The target is an EVE domain-containing protein from a Candidatus Bathyarchaeota archaeon: MTSSSPPKNYVLRIVKEEWCQRVFSTKRYFPGVPRRWNPGDMIFLVHKVGKADSLIGYGVIEEFVEKEELPEDERRVCEEMGWRGVIVFNELYKIDPPVPVKDTILSAVEARGKYLHGYPLTDEQVESILRTVKAKVSLKEAR

The starting binder is a 113-residue nanobody: QVQLQESGGGLVQPGGSLRLSCAASGTLFFAFSVGWYRQAPGKERELVASITLLGRAKYAESVEGRFTISRDNVKNTLYLQMNSLKPEDTAMYYCRDRRFGSWGQGTQVTVSS

The two are predicted to dock like this:
């Protein structure tokens, strides 16, 4: 007997600019948030651009590889950084130029003082954000 | 819950045309790449064509030049225009996106004289 929950959607932050470049060049993200990452889950990526948190991309998870299953050198980096493993994206799109979070329905989350990193999104919220992004900028597929 | 509705199949003579449609009920079915797959009796399911959110299409070699995949992001509908149909195109055809793992019932395409 199997019954699976529908895919979930989250926001994840990227702190360093070099990690933004790495995510789009490798389609891999190393989360520190203790959460189950399932195939089909959707991630919005946020990075602070100037003084504004901004959407820089989004993707769908293909798999999550626990740090214990990674090559030793990657496992050690995960241990040092507090990362749980790696999210591998099946598809990943770059939002260029970035769209400030405040221009989306996520502004209400920030107004209530809630932390965006790991924040869950409903499908309706995702649809709203994507509609805003597509109206303002072009998407670029990470290949 | 993903609810996929494939339609447009039928019986057609070699050289004929059919247009398949896939409508999804649900909010995010077409947020990513979507595709058509087919399965002939006794064979494994194979990818026929896929199209990204941005409209970039890919085709199996056996159908390139004859089939055209397209998507209508307003209606959340995926299409497969099938021209110059051959008996080897006979199969059950399914649509699917990257987020959802369940297969629908499909729509039968039969190419026979």
């Amino acid at each position: 007997m199997t019954s699976s929950s529908p895919p979930k959607n989250y926001v994840l932050r990227i702190v360093k600019e070099e990690w933004c470049q790495r995510v789009f060049s490798t389609k891999r993200y190393f989360p520190g948030v203790p959460r189950r990452w399932n195939p089909g889950d959707m991630i919005f990526l946020v990075h602070k651009v100037g003084k504004a948190d901004s959407l820089i991309g989004y993707g769908v998870i293909e798999e999550f590889v626990e740090k214990e299953e990674l090559p030793e050198d990657e496992r050690r980096v995960c241990e040092e950084m507090g990362w749980r493993g790696v999210i591998v994206f099946n598809e990943l799109y770059k939002i260029d130029p970035p769209v400030p979070v405040k221009d989306t329905i996520l502004s209400a989350v920030e107004a209530r003082g809630k932390y965006l990193h790991g924040y869950p999104l409903t499908d309706e919220q995702v649809e709203s954000i994507l509609r805003t992004v597509k109206a303002k900028v072009s998407l670029k597929e990470a290949r | 819950q993903v609810q996929l509705q494939e339609s447009g199949g039928g019986l057609v003579q070699p050289g004929g045309s059919l247009r398949l449609s896939c409508a999804a009920s649900g909010t995010l079915f077409f947020a990513f790449s979507v595709g058509w797959y087919r399965q002939a009796p006794g064979k494994e399911r194979e990818l026929v064509a896929s199209i990204t959110l941005l409209g970039r299409a890919k085709y199996a070699e056996s159908v390139e030049g004859r089939f055209t995949i397209s998507r209508d992001n307003v209606k959340n509908t995926l299409y497969l225009q099938m021209n110059s149909l051959k008996p080897e195109d006979t199969a059950m055809y399914y649509c699917r996106d990257r987020r959802f793992g369940s297969w629908g019932q499909g729509t039968q395409v039969t190419v026979s004289s």

The site spans target strands carrying Y58, E91 and Y93, a helical stretch from D123 to K134, and loops around P7 and E141. The nanobody meets it with its three binding loops, CDR1, CDR2 and CDR3. Numbering is sequential along each chain and follows no antibody scheme.

All structures and binding outcomes here are computed predictions, not measurements. Each mutant is made from and compared with the reference, meaning the best design so far.

## Mutant 1: T52L and R98F

Does this mutant gain or lose predicted affinity compared with the starting design?

It loses predicted affinity. In the reference, R98 in CDR3 lies against target V60, hydrogen-bonds to target N90 and forms a salt bridge with target E91. T52 in CDR2 only grazes target Y93 and E141. The mutant cannot be placed reliably. Phenylalanine cannot supply arginine's polar bonds, but either mutation could be responsible.

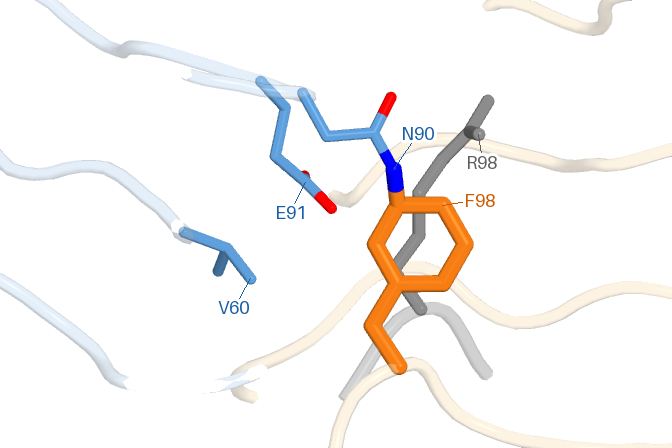
R98F is shown with the old side chain in gray, the new one in orange, and target V60, N90 and E91 in blue. Here and below, any dashes link polar atoms that lie close in one sampled model; only those that persist from model to model count as bonds in the text.

## Mutant 2: L54F

Is L54F expected to be beneficial, detrimental or neutral?

Strongly detrimental, by prediction. L54 in CDR2 nestles against target Y93, L139 and K140, and no dependable complex emerges with phenylalanine there. Both residues are hydrophobic, so the likely problem is shape: a broad, rigid ring may not fit where leucine does.

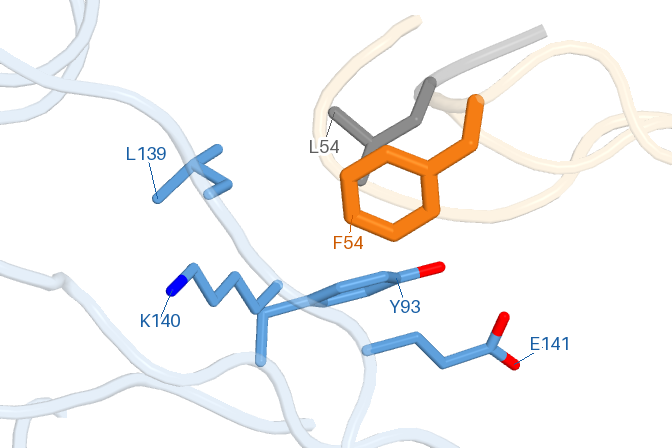
L54F is shown beside target Y93, L139, K140 and E141.

## Mutant 3: F32Y

Does F32Y show enhanced predicted affinity over the reference?

No, predicted affinity is comparable, and F32 stays. This CDR1 ring touches target M42, Y58, G59, V60, E91 and Y93, whereas the more polar tyrosine keeps only M42. Binder R98 also loses its salt bridge. New contacts, from binder L28 to target M42 and binder R99 to target G40, may compensate.

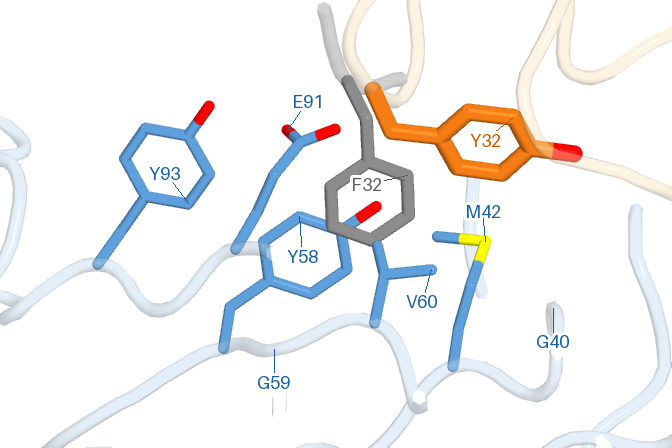
F32Y is shown with target residues including M42, Y58, V60 and E91.

## Mutant 4: L28F

What would you expect L28F to do to binding strength, if anything?

Probably nothing: modelled binding is about the same, so L28 stays. Both side chains rest on target D123 and V126 from CDR1, and the larger ring finds no additional partner on the helix.

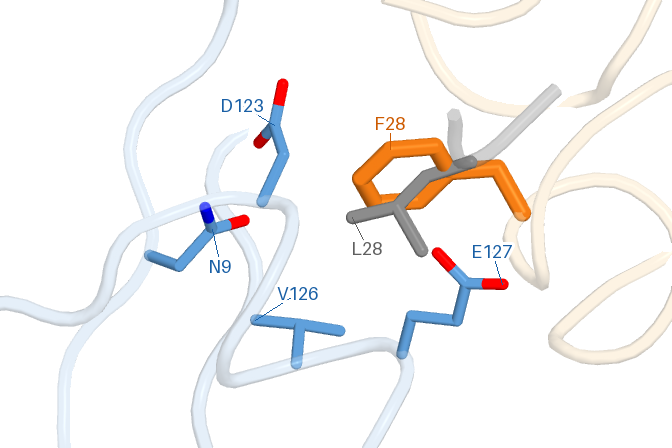
L28F is shown near target N9, D123, V126 and E127.

## Mutant 5: L28Y and L53N

Does this pair gain or lose predicted affinity?

Neither; predicted affinity is conserved, and the reference stands. Y28 gives up leucine's steady hold on the target helix. In CDR2, L53 leans on target Y93 and K134, while N53 keeps Y93 and hydrogen-bonds to target Y58 and K134. A loss at one position may offset a gain at the other.

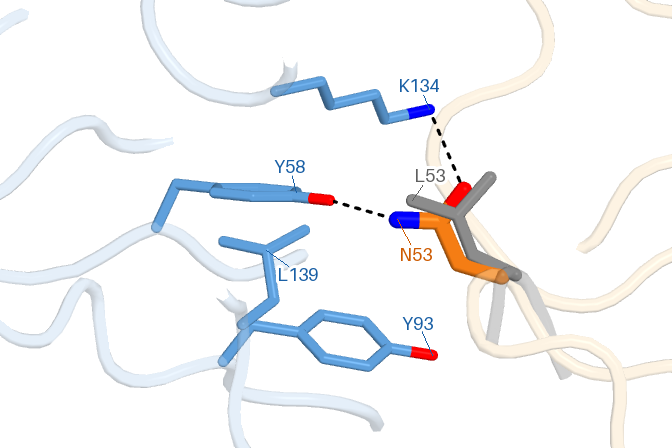
L53N is shown with target Y58, Y93, K134 and L139.

## Mutant 6: R99H

Which label fits R99H: beneficial, detrimental or neutral?

Detrimental, in the prediction. R99 in CDR3 touches target P7 and hydrogen-bonds to target N9 and the backbone of G40. The mutant's placement is uncertain, but histidine, shorter and mostly uncharged, probably cannot span the same partners.

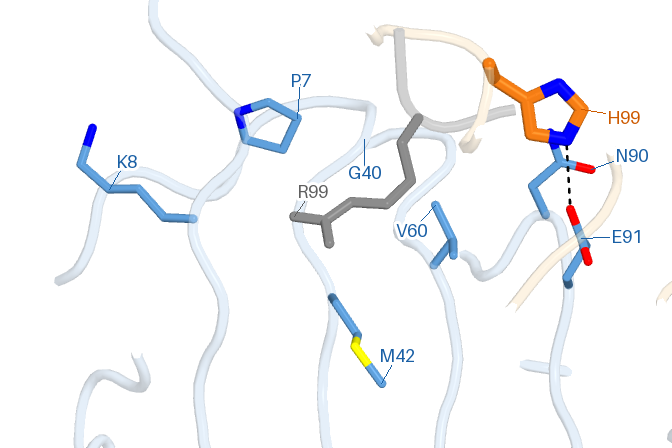
R99H is shown with target residues including P7, K8, G40 and M42.

## Mutant 7: L53A

Does L53A enhance predicted affinity?

Yes, predicted affinity is enhanced, and this mutant becomes the reference. Alanine gives up leucine's contact with target K134 but stays against target Y93 and adds a backbone hydrogen bond to it. Binder T52 gains a hydrogen bond to target E141. The smaller side chain may let CDR2 settle better, outweighing the loss of binder F32's contact with target G59 and binder R98's salt bridge with target E91.

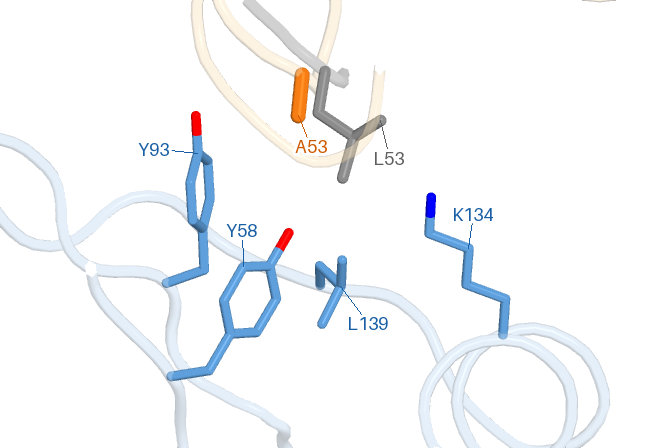
L53A is shown beside target Y58, Y93, K134 and L139.

## Mutant 8: F32L and T52L

What should these two mutations do to binding strength?

Probably weaken it, and the computed loss is large. In the reference, F32 covers target M42, Y58, V60 and E91, while T52 hydrogen-bonds to target E141. No reliable arrangement is found for the mutant. Leucine at 52 lacks threonine's hydroxyl, a plausible cost, though F32L may contribute too.

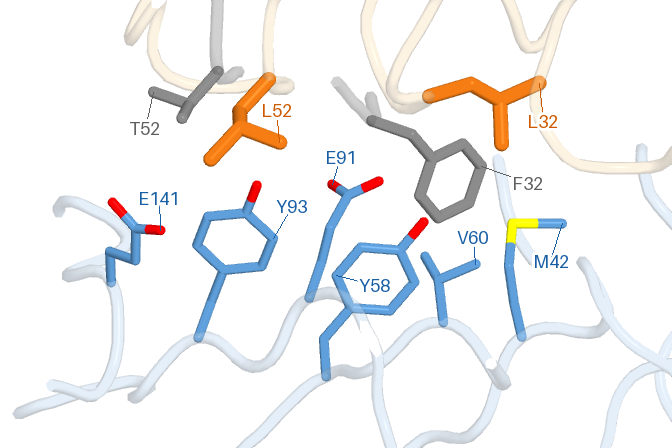
F32L and T52L are shown with target residues including M42, Y58, Y93 and E141.

## Mutant 9: F32L and A53E

Is predicted affinity gained or lost with this pair?

It is predicted to fall sharply, and the new contacts cannot be trusted. F32L removes the ring lying on the target strands, while A53E puts a long, charged side chain where a methyl group meets target Y93. Burying that charge may be costly, but the two effects are not separated.

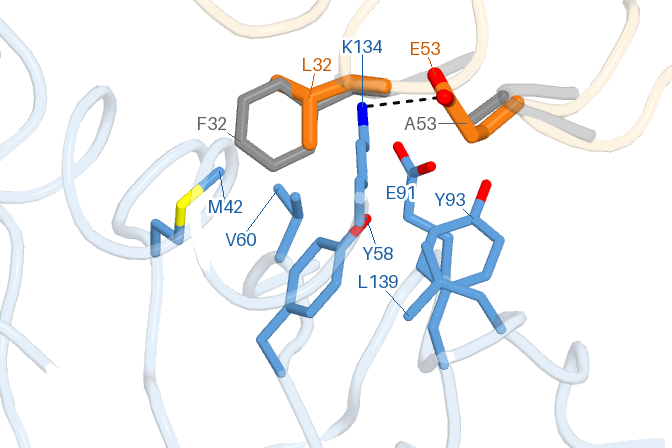
F32L and A53E are shown with target residues including Y58, E91, Y93 and K134.

## Mutant 10: F32Y and A53D

Would you call this combination beneficial, detrimental or neutral?

Detrimental, by a wide predicted margin, with no convincing bound structure. F32Y alone is neutral in the starting design, so suspicion falls on aspartate, whose charge may sit poorly against target Y93. The reference has changed since that comparison, which limits the inference.

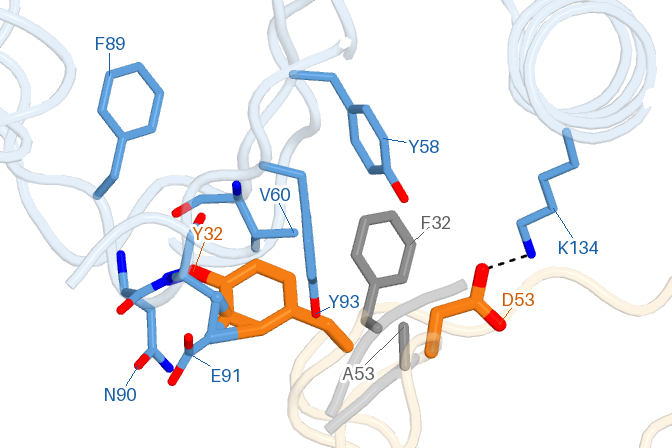
F32Y and A53D are shown with target residues including Y58, V60, E91 and Y93.

## Mutant 11: F32I and F100Y

Does this mutant show enhanced predicted affinity?

Yes, it is enhanced in the model, and both mutations join L53A in the reference. I32 only brushes target M42, V60 and E91, while Y100 in CDR3 touches target P7 as phenylalanine does. The gains appear elsewhere in CDR1: binder F30 meets target R131 and K134, and binder A31 settles against target Y58. Less bulk at 32 may help its neighbors approach, although neither mutation is tested alone.

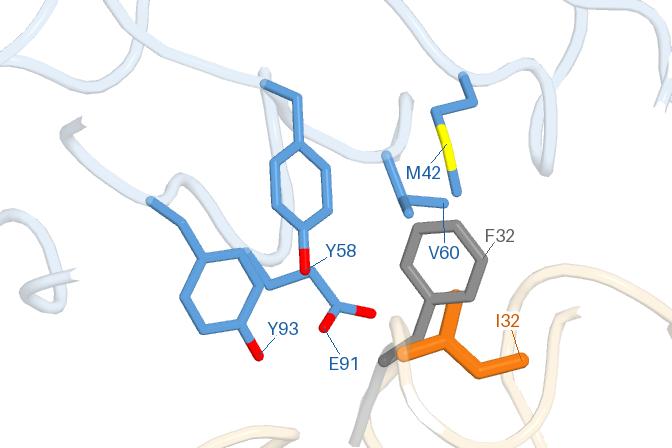
F32I is shown beside target M42, Y58, V60, E91 and Y93.

## Mutant 12: R99H and Y100I

How would you expect these CDR3 mutations to affect binding?

They are predicted to weaken it greatly. In the reference, R99 adds a salt bridge with target D123 to its bonds with target N9 and G40, and Y100 rests on target P7. The mutant has no well-defined placement. R99H is already unfavorable alone, and losing an aromatic ring against proline may add to the cost.

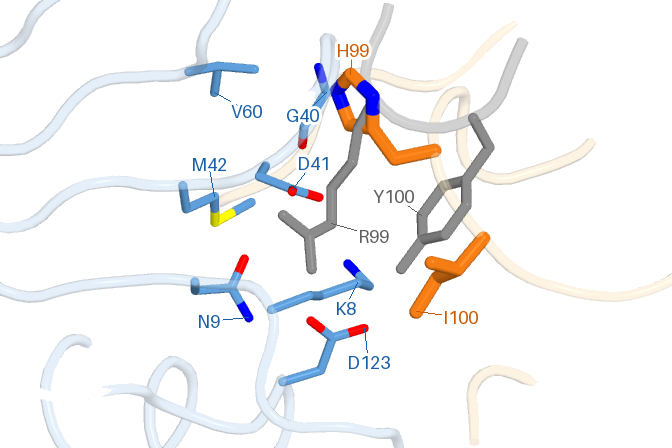
R99H and Y100I are shown with target residues including N9, G40 and D123.

## Mutant 13: L28Y and A53L

Does this mutant gain or lose predicted affinity?

It loses a great deal of predicted affinity. Y28 keeps none of leucine's steady contacts with target D123, V126 and E127. Binder F30 also leaves target E127, L130 and R131, although binder F29 picks up E127. L53 retains the backbone bond to target Y93 and regains target K134. A loosened hold on the helix may explain the drop, along with undoing the favorable L53A.

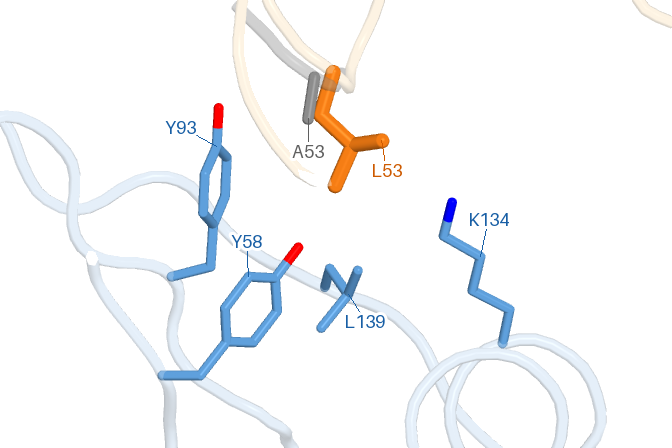
A53L is shown with target Y58, Y93, K134 and L139.

## Mutant 14: T27K and R56N

Is this pair beneficial, detrimental or neutral?

Beneficial, by prediction, and both mutations enter the reference. T27 in CDR1 scarcely reaches target D123 and E127, whereas K27 lies along target D123 and E124 and forms a salt bridge with E124. A long, positive side chain plausibly suits this acidic patch. In CDR2, N56 replaces arginine's salt bridge to target E141 with a hydrogen bond. Each mutation's share of the gain is unknown.

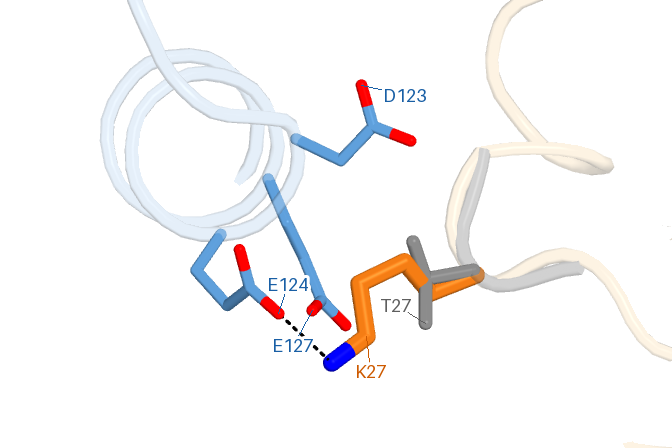
T27K is shown beside target D123, E124 and E127.

## Mutant 15: A53T and N56G

Do these CDR2 mutations enhance predicted affinity?

No, predicted affinity is diminished. T53 still touches target Y93 but lacks alanine's backbone hydrogen bond, and G56 has no side chain to hold target E141. Either missing bond could matter, and glycine may also loosen the loop.

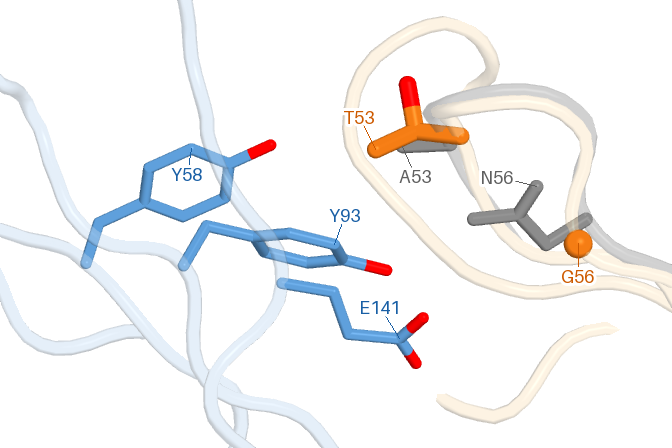
A53T and N56G are shown with target Y58, Y93 and E141.

## Mutant 16: T52E

What, if anything, should T52E do to binding strength?

Probably weaken it, and severely in the model. T52 hydrogen-bonds to target E141, while E52 bonds to target Y58 and touches target Y93 as the binder shifts. CDR2 gains other contacts, but binder L28 loses target V126, binder F30 loses target L130, and binder A31 loses its backbone bond to target Y58. Repulsion between E52 and target E141 may drive the move.

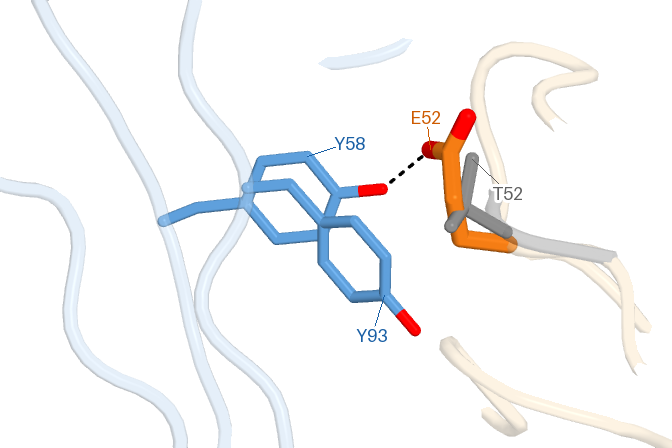
T52E is shown near target Y58 and Y93, with the old binder laid onto the new pose.

## Mutant 17: L28K

Does L28K gain or lose predicted affinity?

It loses predicted affinity heavily, and its binding geometry is unresolved. Lysine might seem suited to target D123 and E127, but L28 also touches the hydrophobic target V126. Since phenylalanine is tolerated here in the starting design, the position appears to need nonpolar contact more than charge.

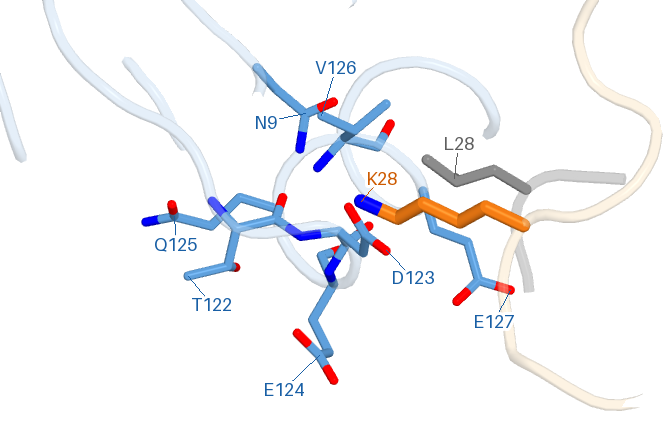
L28K is laid onto the earlier design's pose, near target residues including D123, V126 and E127.

## Mutant 18: R96K and Y100F

Which describes this CDR3 pair: beneficial, detrimental or neutral?

Neutral, by prediction, so the reference stands. Neither arginine nor lysine at 96 steadily touches the target, and either ring at 100 rests on target P7. The tyrosine hydroxyl seems dispensable, which hints that F32I matters more in mutant 11 without proving it.

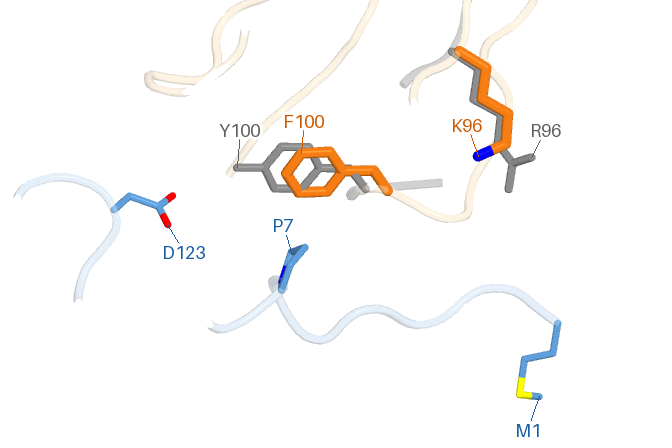
Y100F and R96K are shown with target M1, P7 and D123.

## The final design

The best design is mutant 14, which carries T27K, F32I, L53A, R56N and F100Y and is predicted to bind far better than the start: QVQLQESGGGLVQPGGSLRLSCAASGKLFFAISVGWYRQAPGKERELVASITALGNAKYAESVEGRFTISRDNVKNTLYLQMNSLKPEDTAMYYCRDRRYGSWGQGTQVTVSS

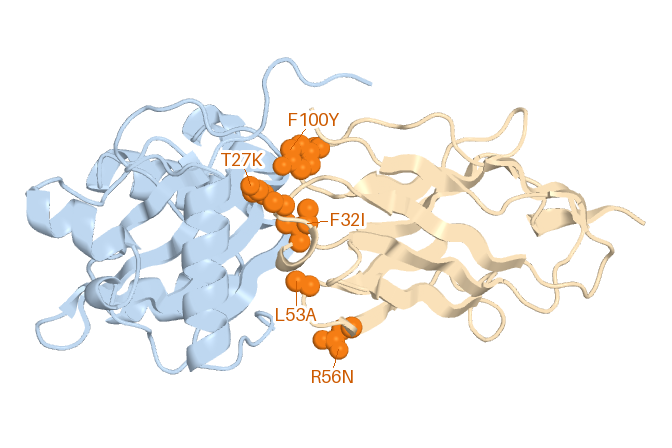
The final complex is shown with the target in pale blue, the binder in pale orange, and side chains that differ from the start as orange spheres.

## What this target wants

In the binder's CDR1, the predictions favor lysine at 27 beside target E124, with nonpolar L28 and F30 along the target helix. Binder A31 and S33, never varied, supply hydrogen bonds to the target strands. Position 32 needs no large ring, since the best design has isoleucine there despite its lighter contacts.

In CDR2, they favor a small alanine at 53 and leucine at 54 against target Y93, with neutral hydrogen-bond donors, T52 and N56, facing target E141. In CDR3, they favor arginine at 99, reaching target N9, G40 and D123, and an aromatic ring at 100 against target P7.

The clearest binder changes to avoid are lysine at 28, glutamate at 52, phenylalanine at 54 and histidine at 99. Acidic residues at 53, leucine at 32 or 52, glycine at 56 and phenylalanine at 98 also fare poorly in the predictions, though each appears only alongside another mutation.